# An antibody Fv against dynein axonemal light chain 1

The starting design was an antibody Fv modelled against dynein axonemal light chain 1. The structures and binding outcomes described here were all computed rather than measured.

Target sequence: MGDTLEELWISYNLIEKLKGINYFKKLKVLYMSNNLVNDWDEFMRLADLPLLADLAFVGNPLQEKCAPQSKWIQEVSKRLPDLKKVDGKMVTKAAEEE

Starting design: VH: QVQLVQSGAEVKKPGASVKVSCKGSGYSFTNSLIHWVRQAPGQRLEWIGEIYPRNGITKYNQKFKGRVTLTVDISASTAYMELSSLRSEDTAVYYCARNVVDKEKREIFIIWGQGTLVTVSS VL: DVVMTQSPLSLPVTPGEPASISCRSSQSVEIPLLPGSLNWYLQKPGQSPQLLIYGTSNRASGVPDRFSGSGSGTDFTLKISRVEAEDVGVYYCMQSLYKPNTFGQGTKVEIK

This is the structural model for those sequences.
């Protein structure tokens, strides 16, 4: 039921804490724009989602502290390197060409 | 203070398309989540879809089977809902609504347009 | 789709009396992060819907405290402690956790 969800669209919900997010073991898409998450310790709970690839987080206080968008995406990519998309922008981890 | 103004009533024939506009003022358009909802005469409210203007992410009610398109014009602070291949059962009042989070007060509120009557008649 | 079922569908009341509206969902509309994504709307005659309650029990700004919401899982209730004439209209519950968002049938509250 909920633990088989691949997409969760919970933007605009006053969410401050991400306790329990790891219930969604199959989650690939998480859109939670304009909530109230404001610290990296809570953000890092998203690391417990093994399949997460597409994140929307813009409009949370944490994101607003990391303007401009390029800095935000850089900080997110460092912490969640398996993400493929952040706030609508494709993200690839840079790899040195051999 | 925040007001949503929708385009006027429309009368359409089956098979045509309609495009309803929804213009807001008094708040940041790009940081609002915009929903479209309709209400046929004597029926419950029905969710059509949503769009987040900042990144263009959309979600549609699959009951409309690709007949609905949501778009935004950020420079005009206007959202649009286009419904194609109209049928008589599409006769309804169409509403736009914007979800707003007040982060300082830690409140949610929703601002509605006045509604747009679309009549589909043969 | 999550089906929302309201009871009663028609609720004639005398001013000053309490009113209670039930909403049941076909599956739980709670998850750990969001322990209640059930909203209540009032649509007064001739008007657009207005938000009364969000997150099961939070009154929207400007909503009188005679309105209260409660419930969990699949069973939710809107209560009006003392109905006033301005409270007439159709009340809808709505869930927004699962897409598509879905509304109940509506409960028409009117003065008898």
């Amino acid at each position: 039921m909920g633990d088989t969800l691949e997409e969760l669209w919970i933007s605009y919900n006053l969410i401050e804490k991400l306790k329990g997010i790891n219930y969604f073991k199959k989650l690939k898409v998480l859109y939670m724009s304009n909530n109230l998450v404001n610290d990296w310790d809570e953000f890092m709970r998203l690391a417990d989602l093994p399949l997460l690839a597409d994140l929307a987080f813009v409009g949370n206080p944490l994101q607003e502290k990391c303007a401009p968008q390029s800095k935000w995406i850089q900080e997110v990519s460092k912490r969640l390197p398996d993400l493929k998309k952040v706030d609508g922008k494709m993200v690839t981890k840079a790899a040195e060409e051999e | 203070q925040v007001q949503l103004v929708q385009s006027g009533a429309e009368v359409k024939k089956p098979g045509a398309s309609v495009k309803v506009s929804c213009k807001g003022s008094g708040y940041s358009f790009t940081n609002s989540l915009i929903h479209w909802v309709r209400q046929a005469p004597g029926q419950r409210l029905e969710w059509i879809g949503e769009i987040y203007p900042r990144n263009g992410i959309t979600k549609y009610n699959q009951k409309f089977k690709g007949r609905v398109t949501l778009t935004v014009d950020i420079s005009a602070s206007t959202a649009y809902m286009e419904l194609s291949s109209l049928r008589s059962e599409d006769t309804a009042v169409y509403y736009c609504a914007r979800n707003v989070v007040d982060k300082e007060k830690r409140e949610i509120f929703i601002i509605w347009g006045q509604g747009t009557l679309v009549t589909v008649s043969s | 789709d999550v089906v929302m079922t309201q009871s009663p569908l028609s609720l004639p009341v005398t001013p000053g009396e309490p009113a209670s509206i039930s909403c049941r969902s076909s599956q739980s509309v709670e998850i750990p992060l969001l322990p209640g994504s059930l909203n209540w709307y009032l649509q007064k005659p001739g008007q657009s819907p207005q938000l009364l309650i969000y997150g099961t029990s939070n009154r929207a700004s400007g909503v009188p405290d005679r309105f209260s919401g409660s419930g969990s899982g699949t069973d939710f209730t809107l209560k009006i402690s003392r109905v006033e004439a301005e409270d007439v209209g159709v009340y809808y519950c709505m869930q927004s956790l699962y897409k598509p968002n879905t509304f109940g049938q509506g409960t028409k509250v009117e003065i008898k």

Residues are numbered sequentially along each chain, not by an antibody scheme; "heavy" and "light" always denote the binder's chains.

The three heavy loops surrounded target Tyr12, while heavy Lys59, Lys103 and Arg106 formed salt bridges with target Glu7, Glu64 and Glu16, respectively. Light CDR-L1 lay along a largely nonpolar stretch that included target Leu18, Ile21 and Phe24.

## The first heavy and light loops

Heavy Ser32Asn changed a CDR-H1 residue whose backbone hydrogen-bonded to target Tyr12. The mutant ranked about level with the start and was not kept. The bond persisted, as might be expected of a main-chain contact.

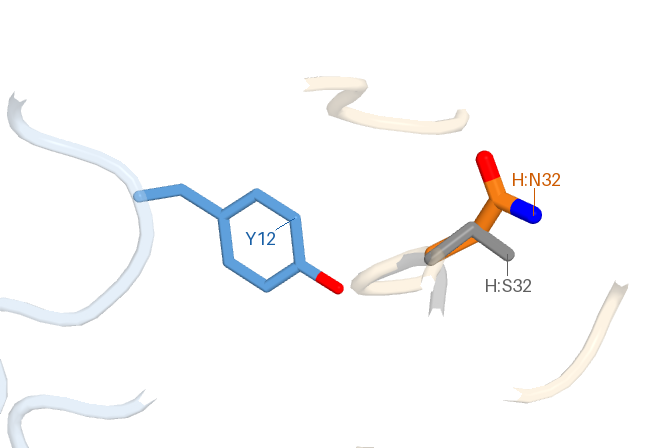
Heavy Ser32Asn beside target Tyr12, with the old side chain gray, the new one orange and the target blue. In every panel, a dashed line is a polar contact in that particular model; the text follows the consensus of the predictions, so the two can differ.

Light Ile31Val shortened a side chain resting against target Phe24. Predicted binding was essentially unchanged, and isoleucine stayed. Valine touched both Tyr23 and Phe24 of the target, suggesting that either branched side chain could cover this spot.

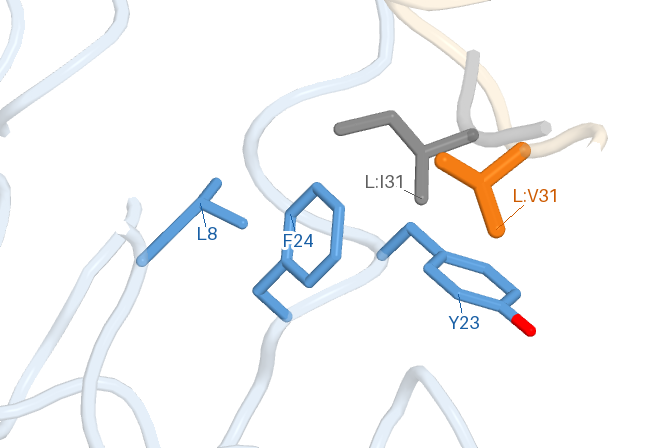
Light Ile31Val with target Leu8, Tyr23 and Phe24.

## CDR-H2 and the light-chain contacts

Heavy Tyr52Met replaced a ring that contacted target Tyr12, Ser33 and Val58 and hydrogen-bonded to Asn34. The calculation favored this mutant, which became the best design so far. Methionine kept only the Tyr12 and Ser33 contacts, so added contact did not explain the gain; perhaps a flexible chain fitted more easily than a rigid ring.

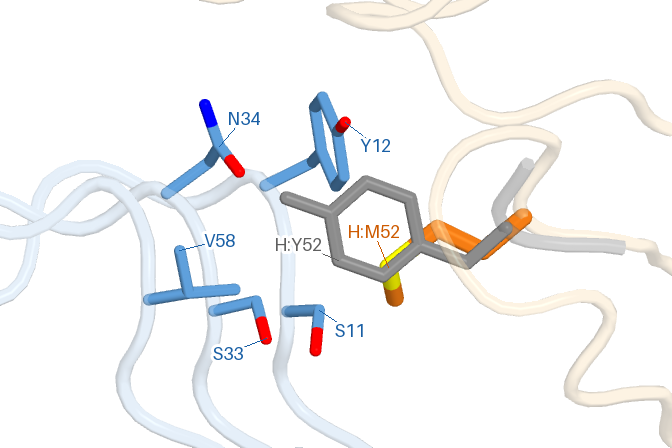
Heavy Tyr52Met among target Tyr12, Ser33, Asn34 and Val58.

Light Leu33Phe altered a residue that now touched target Ile15, Leu18 and Ile21. Predicted binding was stronger, and the substitution was carried forward. The ring retained those neighbors and added target Ile10, Lys19, Gly20 and Phe24, probably filling the hydrophobic patch more completely.

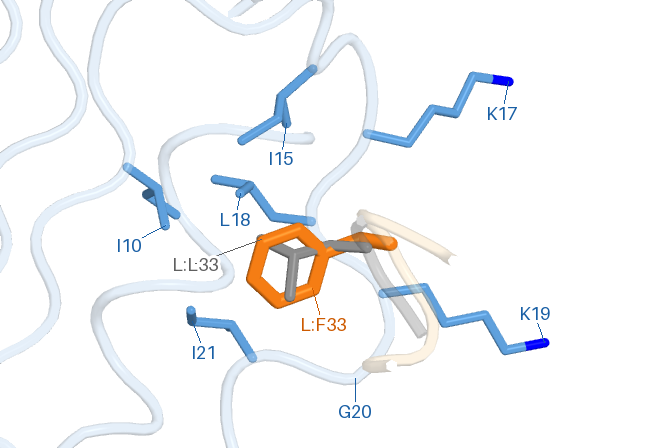
Light Leu33Phe with target Ile10, Ile15, Leu18 and Ile21.

In CDR-L3, light Tyr98Phe removed the hydroxyl from a ring lying against target Leu5. The change was predicted to be tolerated, without advantage, and was not adopted. Phenylalanine made the same contact, so the hydroxyl seemed to contribute little.

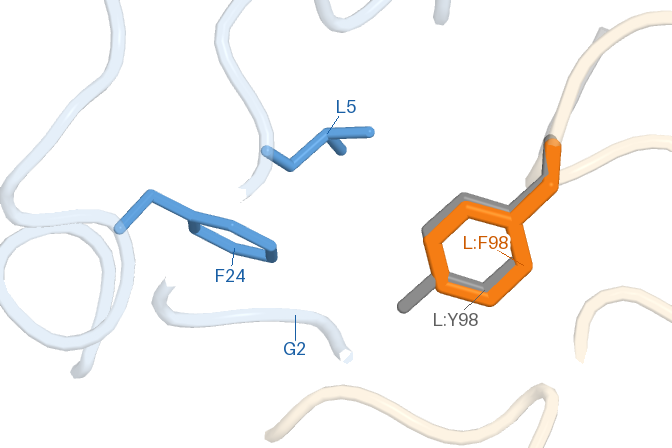
Light Tyr98Phe near target Gly2, Leu5 and Phe24.

Heavy Met52Tyr put the starting residue back where methionine touched target Tyr12 and Ser33. It ranked worse than the best design so far, and methionine remained. Tyrosine regained target Val58 and the hydrogen bond to Asn34, and heavy Glu50 met target Trp9. These additions apparently did not repay the cost of accommodating the ring.

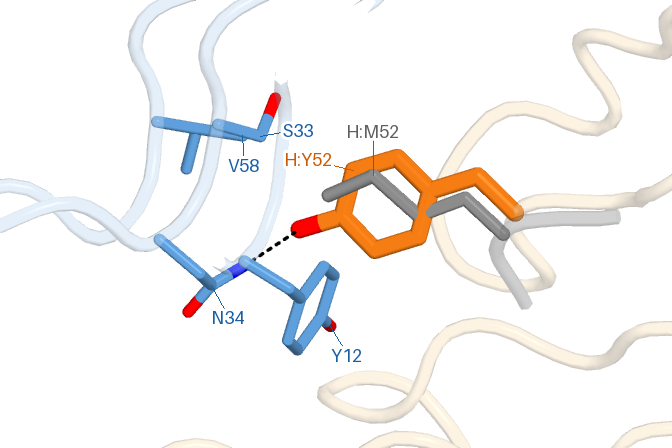
Heavy Met52Tyr with target Tyr12, Ser33, Asn34 and Val58.

The next mutant combined heavy Arg54Lys, heavy Ile108Leu and light Phe33Gly. On the target, the arginine had touched Val58, the isoleucine Asn13 and Leu14, and the phenylalanine the hydrophobic patch. The combination was disfavored by the calculation and dropped. Lysine kept Val58, leucine kept only Leu14, and glycine merely grazed the surface. Losing the ring was a plausible cause, though this mutant could not separate the three effects.

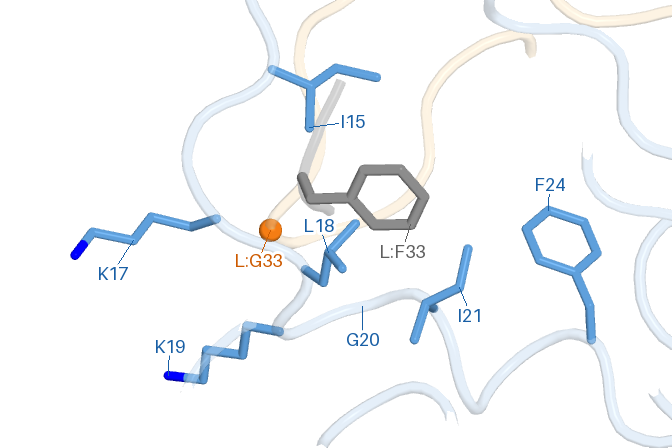
Light Phe33Gly with target Ile15, Leu18, Ile21 and Phe24.

## Heavy residues near target Tyr12 and Trp9

Heavy Val101Phe enlarged a CDR-H3 residue that sat against target Tyr12. It ranked far worse, and valine was retained. The ring additionally reached target Leu14, Asn34 and Leu36, but heavy Met52 lost both its contacts and heavy Lys103 lost target Leu36. The extra bulk probably displaced its neighbors.

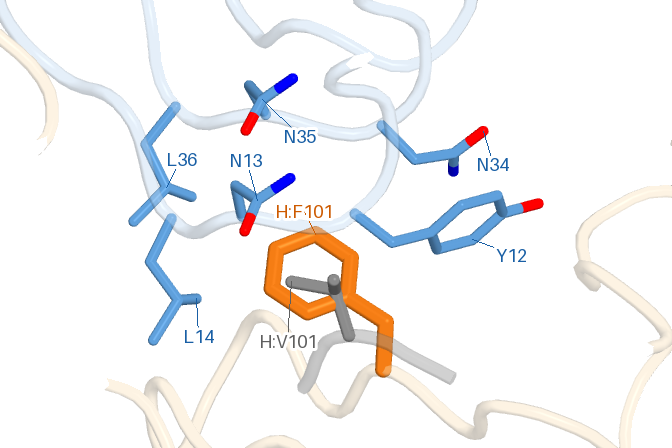
Heavy Val101Phe among target Tyr12, Leu14, Asn34 and Leu36.

Heavy Val101Trp replaced the same valine beside target Tyr12. This substitution was expected to reduce affinity and was set aside. Tryptophan touched target Tyr12, Leu14 and Asn34 through Leu36, and hydrogen-bonded to the Asn13 backbone, while heavy Met52 and Lys103 again lost contacts. Crowding seemed likely with both rings, and the new bond may have softened the penalty for tryptophan.

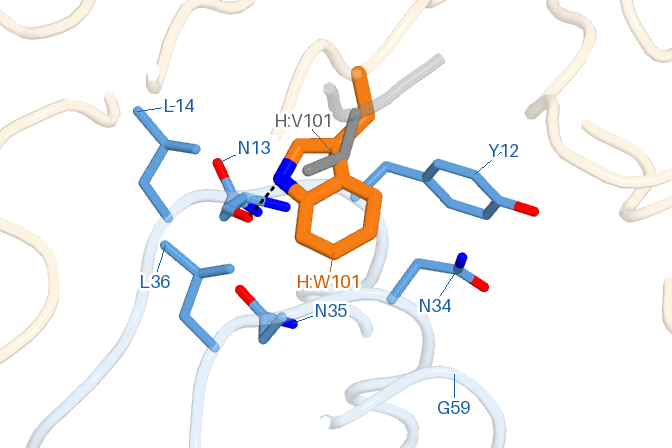
Heavy Val101Trp with target Tyr12, Asn13, Leu14, Asn34 and Leu36.

Heavy Glu50Trp changed a CDR-H2 residue that only brushed target Trp9. Predicted binding was weaker, so glutamate stayed. The indole lay against target Trp9 and Tyr31, and heavy Lys59 also reached Tyr31, but heavy Ile57 lost Trp9. The new packing may have come at the expense of a better existing arrangement.

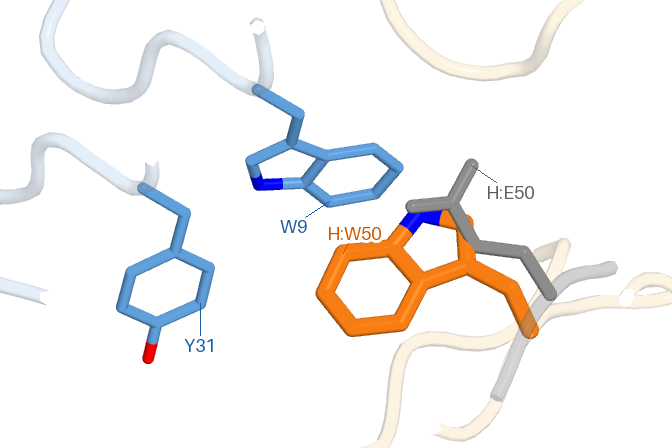
Heavy Glu50Trp beside target Trp9 and Tyr31.

## CDR-L1 and heavy position 52

Light Phe33Gly, now made alone, removed the ring that contacted target Ile10, Ile15, Leu18 through Ile21, and Phe24. It was predicted to be damaging and was not kept. Glycine only skimmed target Lys17 and Lys19. Light Pro35 picked up target Ile15, but light Leu34 lost its contacts, suggesting that the ring both filled the patch and positioned the loop.

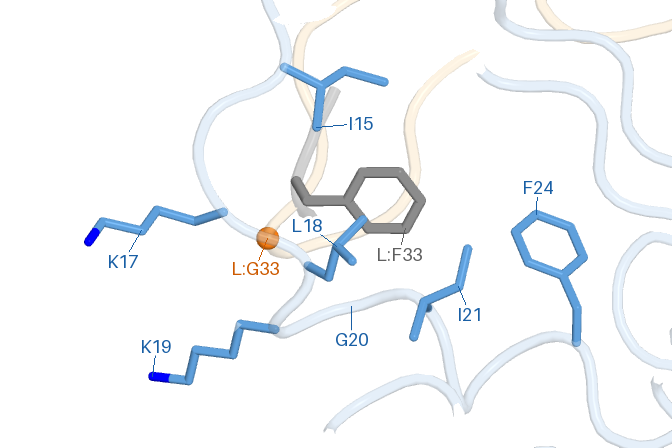
Light Phe33Gly with target Ile15, Lys17, Leu18, Lys19 and Ile21.

Heavy Met52Gln, light Glu30Gln and light Leu34Phe came together. The methionine had touched target Tyr12 and Ser33, the glutamate had no stable partner on the target, and the leucine had met target Ile10, Asn13 and Ile15. The mutant ranked better, and all three substitutions entered the best design so far.

Heavy Gln52 hydrogen-bonded to target Ser11 and Ser33, light Phe34 kept leucine's partners, and light Gln30 still made no lasting contact. Heavy Arg54 gained a hydrogen bond to target Asn34, and heavy Val101 reached target Asn13. Heavy Asn99 traded packing against target Tyr12 for a bond to its backbone, while heavy Asn31 lost its bond to that residue. The richer polar network may have helped, but no single substitution could be credited.

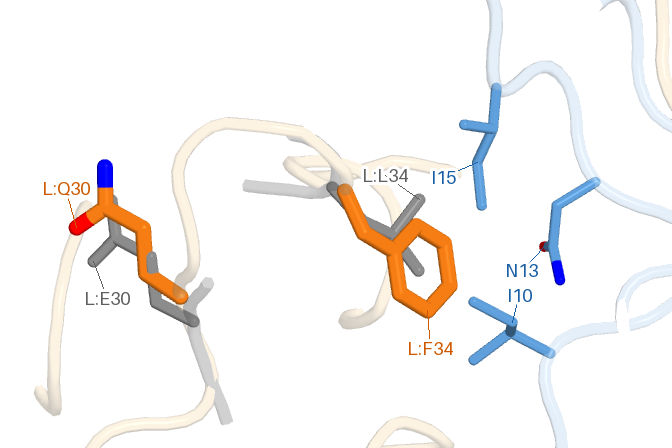
Light Leu34Phe and Glu30Gln, with target Ile10, Asn13 and Ile15.

Light Phe34Lys placed a charge where the ring met target Ile10, Asn13 and Ile15. The calculation disfavored it, leaving phenylalanine in place. Lysine lost Ile10, and the bond from heavy Arg54 to target Asn34 disappeared. A charged group was probably a poor match for the two isoleucines.

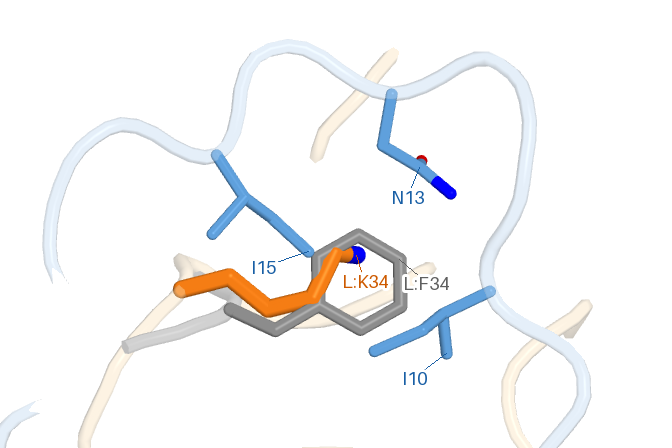
Light Phe34Lys beside target Ile10, Asn13 and Ile15.

## CDR-H3 at the target backbone

Heavy Asn99Leu replaced the amide that hydrogen-bonded to the backbone of target Tyr12. Predicted binding weakened, and asparagine was kept. Leucine rested against Tyr12, and heavy Arg54 lost its bond to target Asn34. Since leucine is similar in size, the missing polar group was the likely cause.

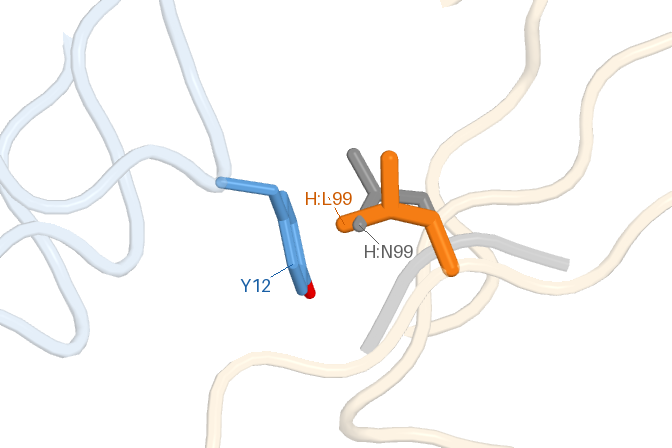
Heavy Asn99Leu beside target Tyr12.

Heavy Asn99Tyr exchanged the same backbone-binding amide for a phenol. This mutant ranked worse and was discarded. Tyrosine hardly met target Tyr12; heavy Asn31 regained its bond there, but heavy Arg54 lost target Asn34 and heavy Val101 lost target Asn13. Both replacements pointed to a need for a short, well-placed hydrogen-bonding group.

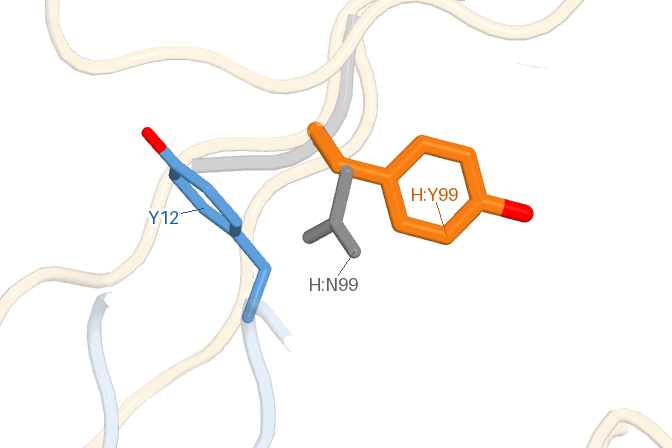
Heavy Asn99Tyr beside target Tyr12.

## The flanks of CDR-L1

Light Gly36Ala added a methyl group to a residue in glancing contact with target Asn13. It was expected to reduce affinity, so glycine remained. Alanine had no persistent contact, and heavy Gln52, Arg54 and Val101 lost target Ser11, Asn34 and Asn13, respectively. Glycine may have allowed a loop shape that seated both chains, although the local contacts did not establish this.

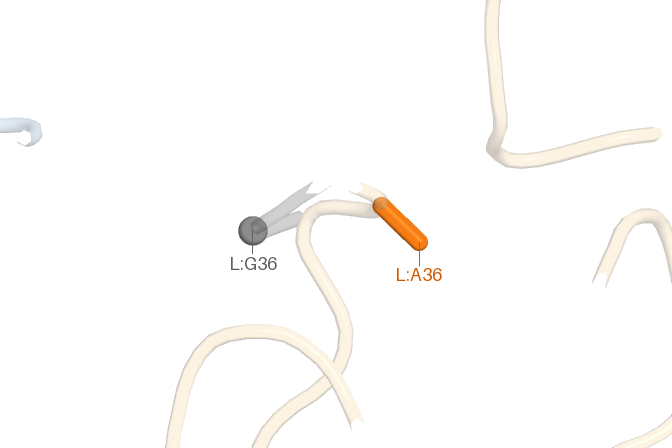
Light Gly36Ala, with no target residue close enough to be drawn.

Light Pro32Glu changed a residue that by now only grazed target Lys19. The ranking stayed about the same, and proline was retained. Glutamate formed a salt bridge with Lys19, and light Ile31 reached target Tyr23. The cost of stripping water from the charges may have offset their attraction.

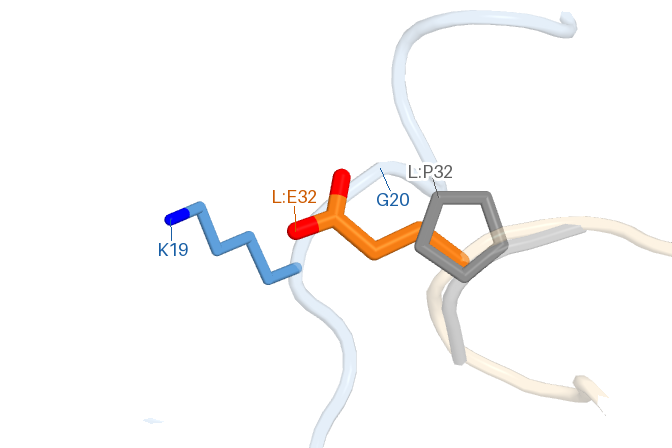
Light Pro32Glu near target Lys19 and Gly20.

## CDR-H2 at the target serines

Heavy Gln52Phe replaced the amide bonded to target Ser11 and Ser33. Predicted binding was far weaker, and glutamine stayed. The ring contacted target Tyr12, Ser33 and Val58, much as tyrosine had, but the serine bonds vanished along with those made by heavy Arg54 and Asn99. An aromatic ring again seemed ill suited to this polar site.

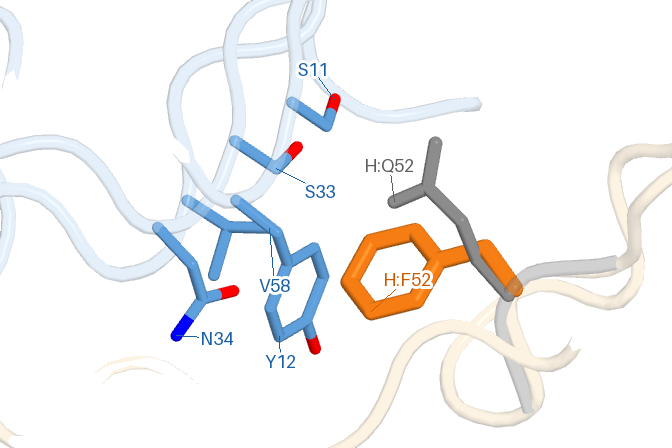
Heavy Gln52Phe among target Ser11, Tyr12, Ser33, Asn34 and Val58.

## The whole interface

The best design overall carried heavy Tyr52Gln with light Glu30Gln, Leu33Phe and Leu34Phe. It ranked far better than the start, and its interface was predicted with confidence.

Final design: VH: QVQLVQSGAEVKKPGASVKVSCKGSGYSFTNSLIHWVRQAPGQRLEWIGEIQPRNGITKYNQKFKGRVTLTVDISASTAYMELSSLRSEDTAVYYCARNVVDKEKREIFIIWGQGTLVTVSS VL: DVVMTQSPLSLPVTPGEPASISCRSSQSVQIPFFPGSLNWYLQKPGQSPQLLIYGTSNRASGVPDRFSGSGSGTDFTLKISRVEAEDVGVYYCMQSLYKPNTFGQGTKVEIK

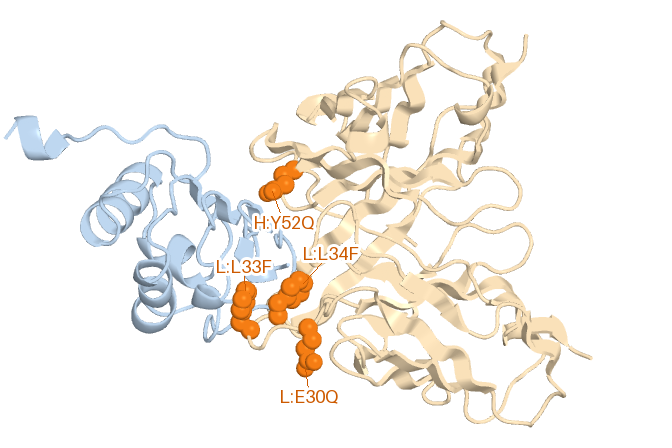
The final complex, with the target pale blue, the binder pale orange and side chains that differ from the start as orange spheres.

The predictions favored hydrophobic coverage by the light chain. Phenylalanine at light 33, against target Ile15, Leu18 and Ile21, had the clearest support, and light 34 preferred phenylalanine to lysine. Around target Tyr12 they favored a close, largely polar fit: a flexible, nonaromatic residue at heavy 52 (glutamine in the best combination), asparagine at heavy 99 and a compact valine at heavy 101. The salt bridges from heavy Lys59, Lys103 and Arg106 remained in the final design, though their importance went untested.

Light 31, 32 and 98 and heavy 32 tolerated the changes tried. The calculations argued against aromatic bulk at heavy 50, 52, 99 and 101, against stripping the side chain from light 33, and against enlarging light Gly36. New contacts tended not to improve predicted binding when they cost neighboring residues their own.